# Side-chain changes in a minibinder against a sigma-70 factor

A tryptophan, the bulkiest of side chains, sits in the helical site considered here, among phenylalanines, a leucine and charged residues. The target is an RNA polymerase sigma-70 factor from unclassified Bacteroidota, possibly a single domain of it, and the binder has 65 residues.

Target sequence: MAHADSHRPDPLVERIRRGDRRAFERCFRAHYEALCRFARGYVDRLGVAEDLVQEVFLEVWTERRDLDDVERSLRAYLYGMTRHRALKHLRSERVRAEWAARGDLRRAVPAAVPDEADDALHHEELEQQAQEAVDALPERRRQIFLLSRRHELTYAEIAGALDLSVKTVETQMSRALRFLRERLEDATTP

Starting binder: MREKLKKMSPREREEFLKDISESGSGDFLVRLVARQLARFFRRDGLDSPRGSPLFKLFIALIADD

Folding the sequences together gives this model.
């Protein structure tokens, strides 16, 4: 099982390269929801996330002859493309916001919602503390942690998706696990 | 098909593409392309940088069907 992630060519990738539309549909259906959840880490609206992911898959199809599975998995490719498009979208939003600020005052102020619900004693309290610790990780480190734990990417796939070395991914994961361990130990100290 | 789409108004093209995308039958890739093309039609048009490649893809796909 541990060797299932060792850079073997994905059979769907080869079929997609050859123009197999049913293989493309299978690939889309297998990854769509996970990629949309990933994109939601960058963009606020589900509809925007869905549009970005659909654009990714259209690019997969149009560039299918250039799909190269020698050095990384299809998953690393899909997550990398999704991240790239999400970041491009954010840059466009920042530019648009800057133009609006030059012309007029900003129209909306983000609402802060206090989190005051606190009556769990057992597993729910620990779950809440764990989520808070994950949320407290620096953004890049949290992203790497979630890609490994939530999306089950290998360190090589994460490195490919984020344009990092595998060594950097390993270091960031080690630091994330240490931070989480320490944070949860502190939360349980008298 | 290209000639037919060129003769449609922008509204007619959008409705046509949405019908294809929502059909529930037909080729999945064609439906996906139609959905994205309908999304871009009003701002970008069929000859825009975003619309032109997507339109060409759409035409190629339905020609193969």
């Amino acid at each position: 099982m541990a060797h299932a992630d060792s850079h073997r060519p994905d059979p769907l990738v080869e079929r997609i390269r050859r123009g197999d539309r049913r293989a493309f549909e299978r690939c889309f259906r297998a990854h769509y929801e996970a990629l949309c959840r990933f994109a939601r880490g960058y963009v606020d609206r589900l509809g925007v996330a869905e549009d970005l992911v659909q654009e990714v898959f259209l690019e997969v199809w149009t560039e299918r002859r250039d799909l190269d599975d020698v050095e990384r998995s299809l998953r690393a490719y899909l997550y990398g493309m999704t991240r790239h498009r999400a970041l491009k979208h954010l840059r466009s939003e920042r530019v648009r916001a800057e133009w609006a600020a030059r012309g007029d005052l900003r129209r909306a102020v983000p609402a802060a919602v206090p989190d005051e619900a606190d009556d769990a004693l057992h597993h729910e309290e620990l779950e809440q503390q764990a989520q808070e610790a994950v949320d407290a990780l620096p953004e890049r480190r949290r992203q790497i942690f979630l890609l490994s734990r939530r999306h089950e990417l290998t360190y090589a796939e994460i490195a490919g998706a984020l344009d990092l070395s595998v060594k950097t991914v390993e270091t960031q994961m080690s630091r994330a696990l240490r931070f989480l361990r320490e944070r949860l130990e502190d939360a349980t100290t008298p | 098909m290209r000639e037919k789409l060129k003769k449609m108004s922008p509204r007619e093209r959008e409705e046509f593409l949405k019908d294809i995308s929502e059909s529930g039958s037909g080729d999945f890739l064609v439906r996906l392309v139609a959905r994205q093309l309908a999304r871009f039609f009003r701002r970008d048009g069929l000859d825009s940088p975003r619309g032109s490649p997507l339109f060409k893809l759409f035409i190629a796909l339905i020609a193969d069907d």

All structures and effects described here come from computational prediction, not from measurement. Each step alters the best design so far and is compared with it.

## L29→A + R39→V + L61→N + D65→T

The binder's L29 rests against target R21, F24 and W61, and its R39 forms salt bridges with target D51 and E55. Binder L61 and D65 both engage target R21. Predicted binding is greatly reduced, and no reliable pose emerges. Losing nonpolar bulk and charge pairing together is a plausible cause, though no single change can be blamed.

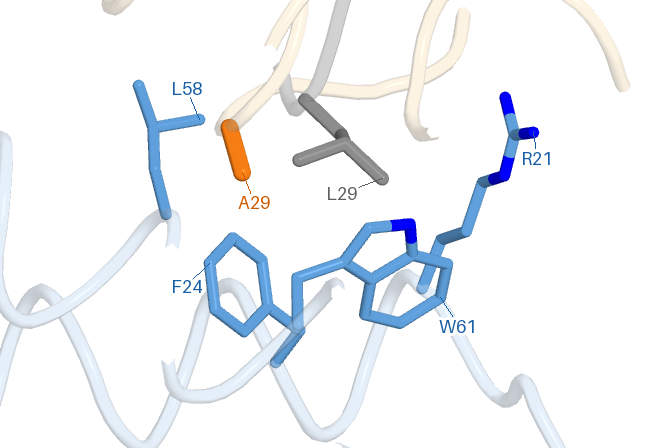
L29→A beside target R21, F24, L58 and W61, with the old side chain gray, the new one orange and target residues blue. Only one of the repeated predictions is pictured each time, with dashes for its possible hydrogen bonds; only those that persist from model to model count as bonds in the text.

## L32→I + R35→F + F40→L + L57→G

Binder L32 lies among target F24, F28, Q54 and L58, while binder R35 grazes target Q54, F40 grazes target E55 and L57 leans on target W61. Predicted binding is again much reduced, with no convincing placement of the binder. Glycine removes a side chain and tends to loosen helices, so it is one suspect.

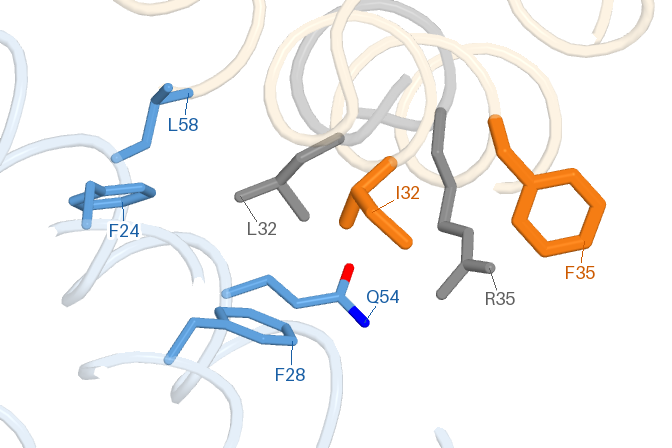
L32→I and R35→F with target F24, F28, Q54 and L58.

## L32→I

The same change to binder L32, in its nest of mostly nonpolar target residues, now comes alone. Predicted binding is essentially unchanged. Isoleucine loses target F24 but keeps the other neighbours, and binder F28 gains contact with target R29. A similarly sized hydrophobe evidently fits, so this change alone does not explain the previous loss.

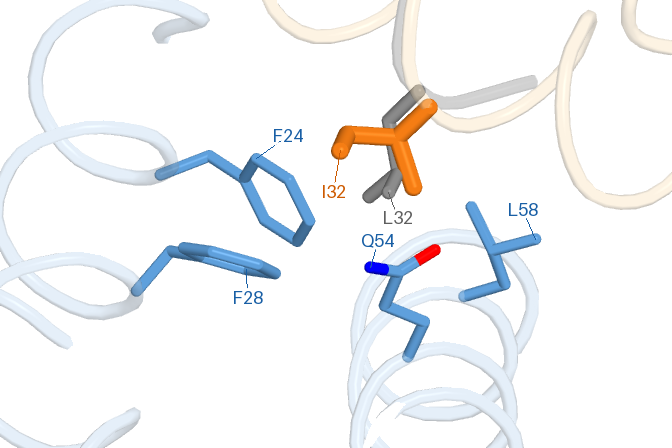
L32→I with target F24, F28, Q54 and L58.

## L61→T

Binder L61, in helix 4, lies against target R21 and makes a backbone hydrogen bond to it. With threonine, predicted binding stays about level. The packing disappears but the bond survives, suggesting that the main chain matters more here than the side chain.

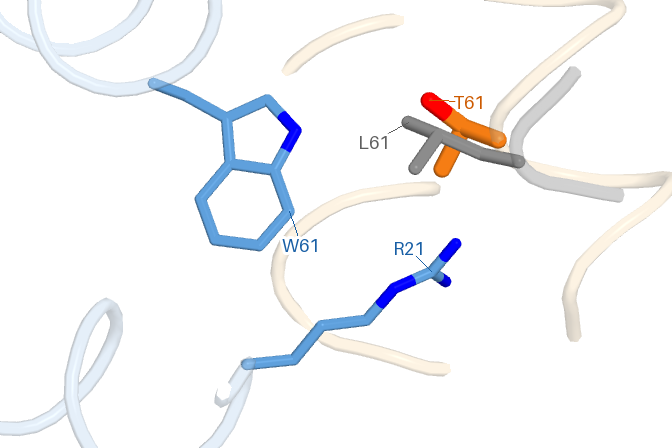
L61→T with target R21 and W61.

## R31→Y + R35→K + Q36→H + L61→V

Binder R31 sits near the like charge of target R29, and binder R35 brushes target Q54. The binder's Q36 hydrogen-bonds to that glutamine and touches target L58, while its L61 meets target R21. This combination sharply reduces predicted binding.

Y31 finds no lasting partner, and binder R39 stops packing against target D51. Yet H36 and V61 keep their hydrogen bonds and K35 still brushes Q54, so the contacts hardly account for so large a loss.

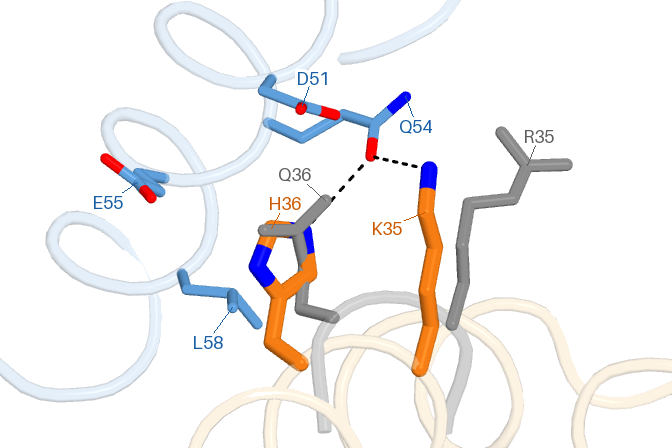
Q36→H and R35→K with target D51, Q54, E55 and L58.

## L29→N + R35→M + L61→R + D64→F

Binder L29 contacts target R21, F24 and W61, and binder R35 skims target Q54. The binder's L61 and D64 hold target R21, the latter by a salt bridge. Predicted binding is heavily reduced, and the model settles on no dependable pose. A polar asparagine among aromatic rings, or an arginine facing another arginine, could each contribute.

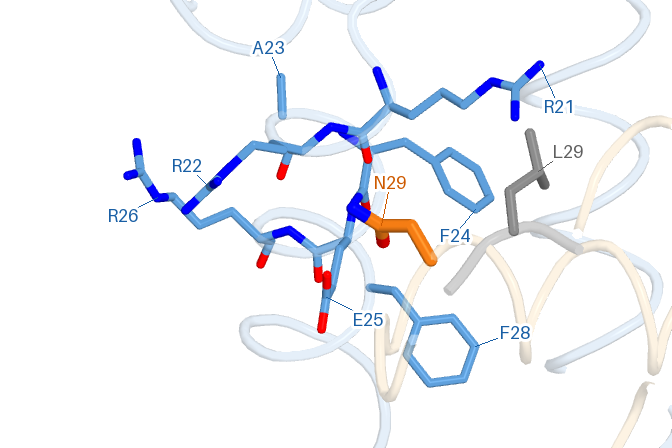
L29→N, laid onto the earlier design's pose, with target residues including R21, F24, E25 and F28.

## Q36→N

Binder Q36, in helix 3, hydrogen-bonds to target Q54 and packs against both it and target L58. Shortening it by a methylene improves predicted binding, and this variant becomes the best design so far.

Asparagine keeps the hydrogen bond and the L58 contact, and binder L54 now reaches target L58 too. The shorter amide may let the nonpolar surfaces settle closer while still satisfying its polar partner.

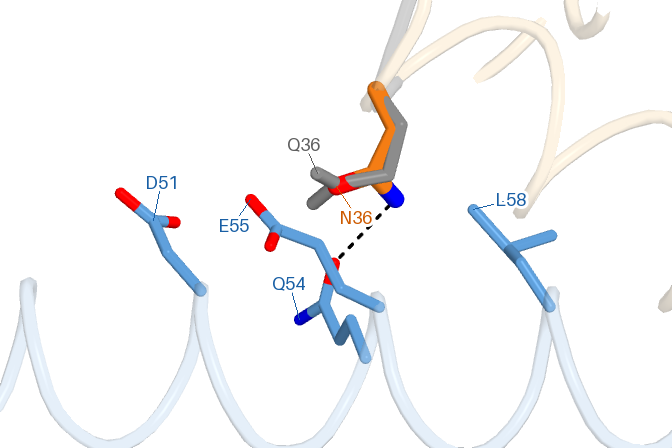
Q36→N with target D51, Q54, E55 and L58.

## L29→I + L32→V + R39→E + F40→H

Binder L29 and L32 cover the patch around target F24, while binder R39 pairs with target D51 and E55, and F40 rests on that same E55. Predicted binding is strongly reduced.

The pose shifts: I29 leaves target W61, V32 leaves target L58 for target Y32, and H40 hydrogen-bonds to target D51. E39 has no stable contact, as might be expected of an acid brought toward acids, although the smaller valine could also unsettle the fit.

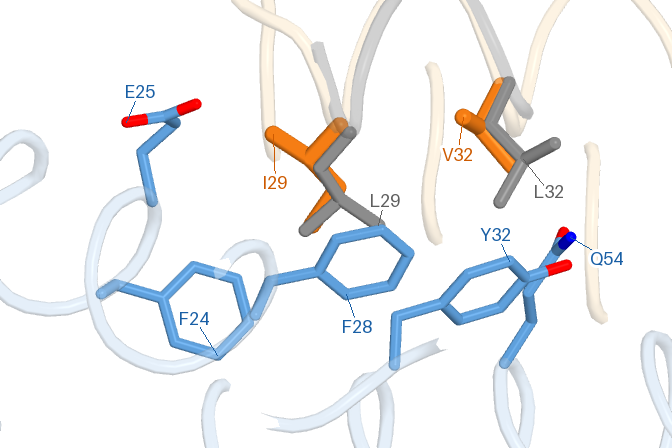
L32→V and L29→I, with the old binder laid onto the new pose, near target F24, E25, F28, Y32 and Q54.

## F28→M + L32→K + R39→M + L61→V

The binder's F28 lies against target F24, E25 and F28, with binder L32 alongside. Binder R39 bridges target D51 and E55, and binder L61 now only grazes target R21. The result is greatly reduced predicted binding, without a trustworthy pose. Likely contributors are the lost ring, a charge pushed into nonpolar surroundings and the missing salt bridges.

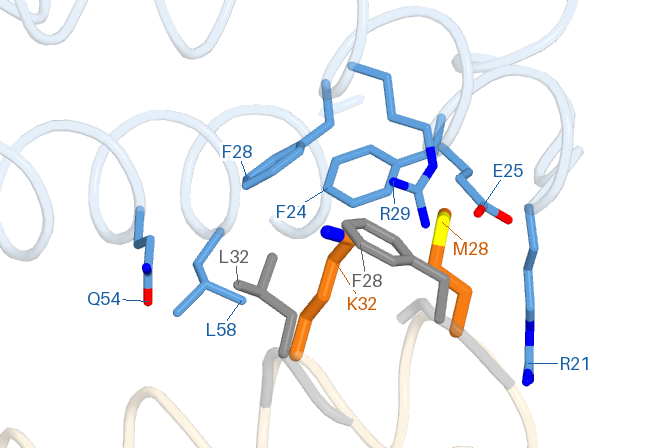
L32→K and F28→M, laid onto the earlier design's pose, with target residues including F24, F28, Q54 and L58.

## P53→K

Binder P53, in helix 4, has no persistent contact with the target. Lysine leaves predicted binding much as it was. It does form a salt bridge with target E63, but a pair at the rim probably gains little over contact with water.

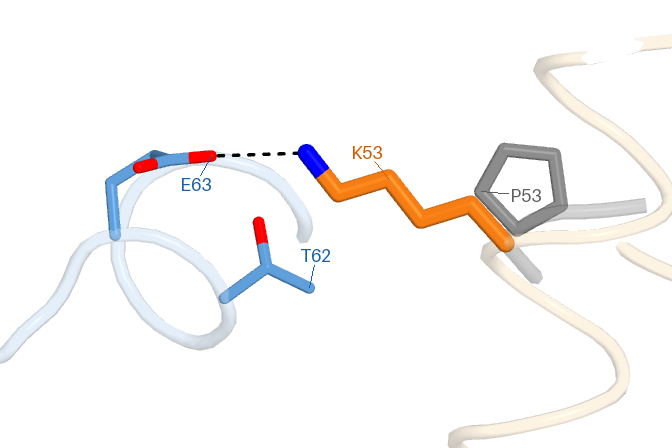
P53→K with target T62 and E63.

## D64→E

In the N36 design, binder D64 no longer contacts the target consistently. Predicted binding is effectively unchanged by glutamate. The longer acid reaches target R21 and forms a salt bridge, which apparently adds little.

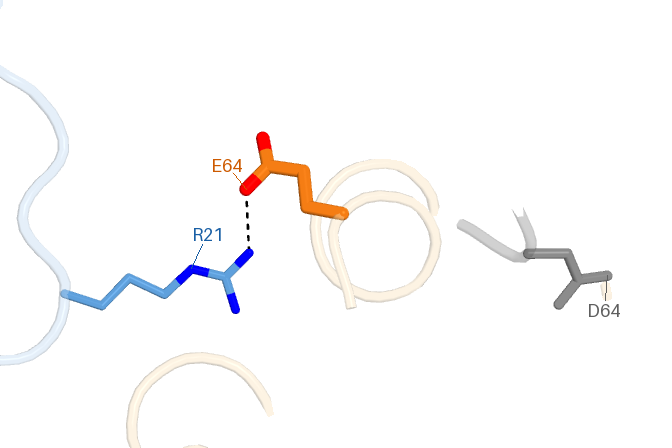
D64→E, with the old binder laid onto the new pose, beside target R21.

## R35→K + A38→V + L57→V + A60→E

Binder R35 at this stage hydrogen-bonds to target Q54 and lies against it, and binder L57 rests on target W61. Neither binder alanine has a regular partner. Predicted binding is improved, and all four changes are carried forward with N36.

The new side chains do little directly: K35 skims target Q54, V57 skims target W61 and T62, E60 grazes target R21, and V38 makes no lasting contact. However, binder L61 regains its backbone bond to R21 and now packs against W61. The smaller valine at 57 may make room for it, but the credit belongs to the group.

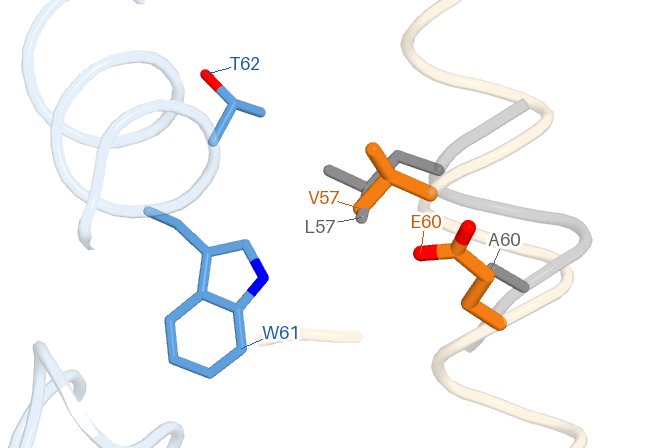
L57→V and A60→E with target W61 and T62.

## D64→R

Binder D64 once more forms a salt bridge with target R21. Reversing its charge leaves predicted binding about the same. The arginine makes only glancing contact with R21, and its flexible chain can presumably avoid the like charge.

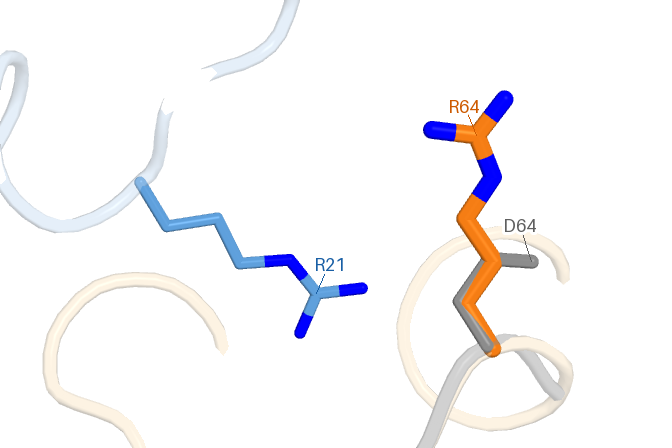
D64→R beside target R21.

## D64→Y

An aromatic ring now replaces binder D64, the acid paired with target R21. Again predicted binding is practically unchanged. Tyrosine only brushes R21, and together with the glutamate and arginine variants it suggests that this salt bridge is dispensable.

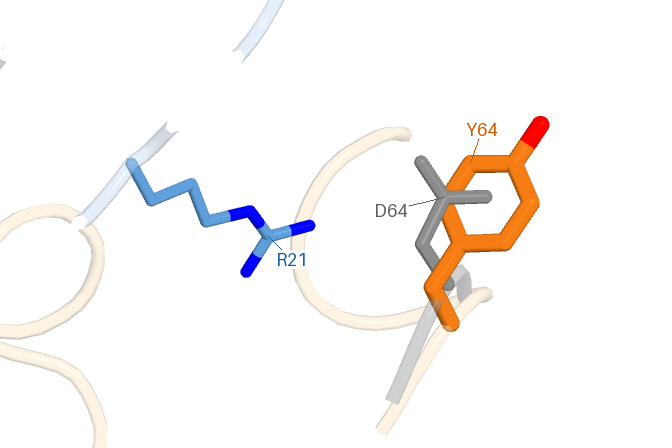
D64→Y beside target R21.

## L61→P

Binder L61 packs against target R21 and W61 and makes its backbone bond to R21. With proline, predicted binding is severely reduced.

P61 has no sustained target contact, and binder D64 and D65 both lose their salt bridges to R21. Since threonine was tolerated here in the starting design, the likely cause is that proline distorts helix 4 and displaces the whole end of the chain.

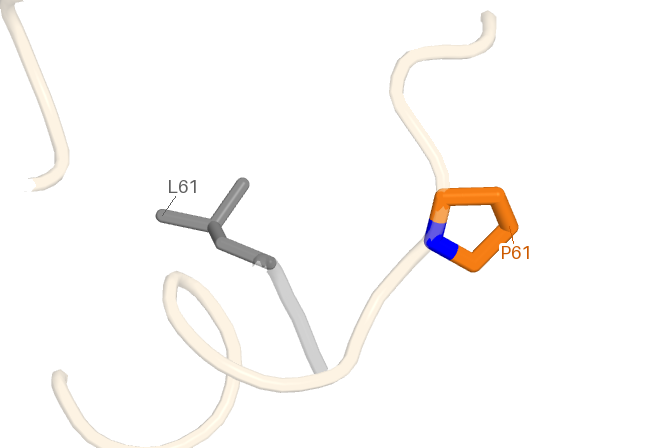
L61→P, with the old binder laid onto the new pose and no target residue near enough to be drawn.

## The resulting design

The best design overall carries R35→K + Q36→N + A38→V + L57→V + A60→E. Its predicted binding is greatly improved over the start, and its interface is modelled with confidence.

Final binder: MREKLKKMSPREREEFLKDISESGSGDFLVRLVAKNLVRFFRRDGLDSPRGSPLFKVFIELIADD

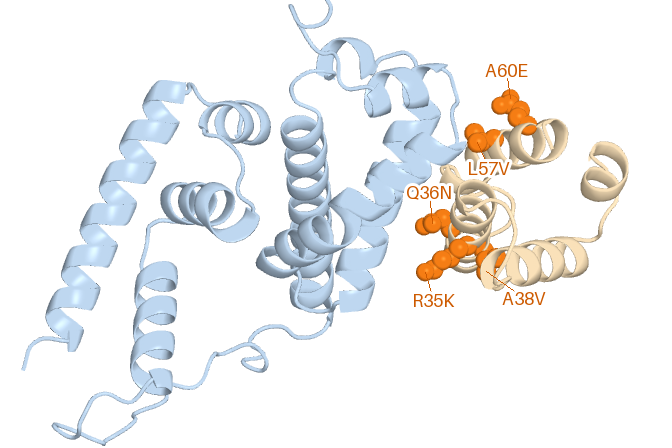
The whole final complex, with the target pale blue, the binder pale orange and side chains that differ from the start as orange spheres.

## What the target wants from a binder

The predictions favor large nonpolar side chains at binder positions 28, 29 and 32, covering target F24, F28, L58 and W61, with leucine or isoleucine serving at 32. They also favor arginine at binder 39, facing target D51 and E55. Small or polar replacements in that nonpolar cluster, and loss of the charge at 39, appear best avoided, though they were tried only in combinations.

The clearest single gain comes from asparagine at binder 36, a short amide that bonds to target Q54. Helix 4 is best kept regular and free of proline at 61, so that its backbone can meet target R21, with binder L54 against target L58 and binder L61 against target W61. Binder positions 53 and 64 tolerate change, and adding salt bridges there brings no clear predicted benefit.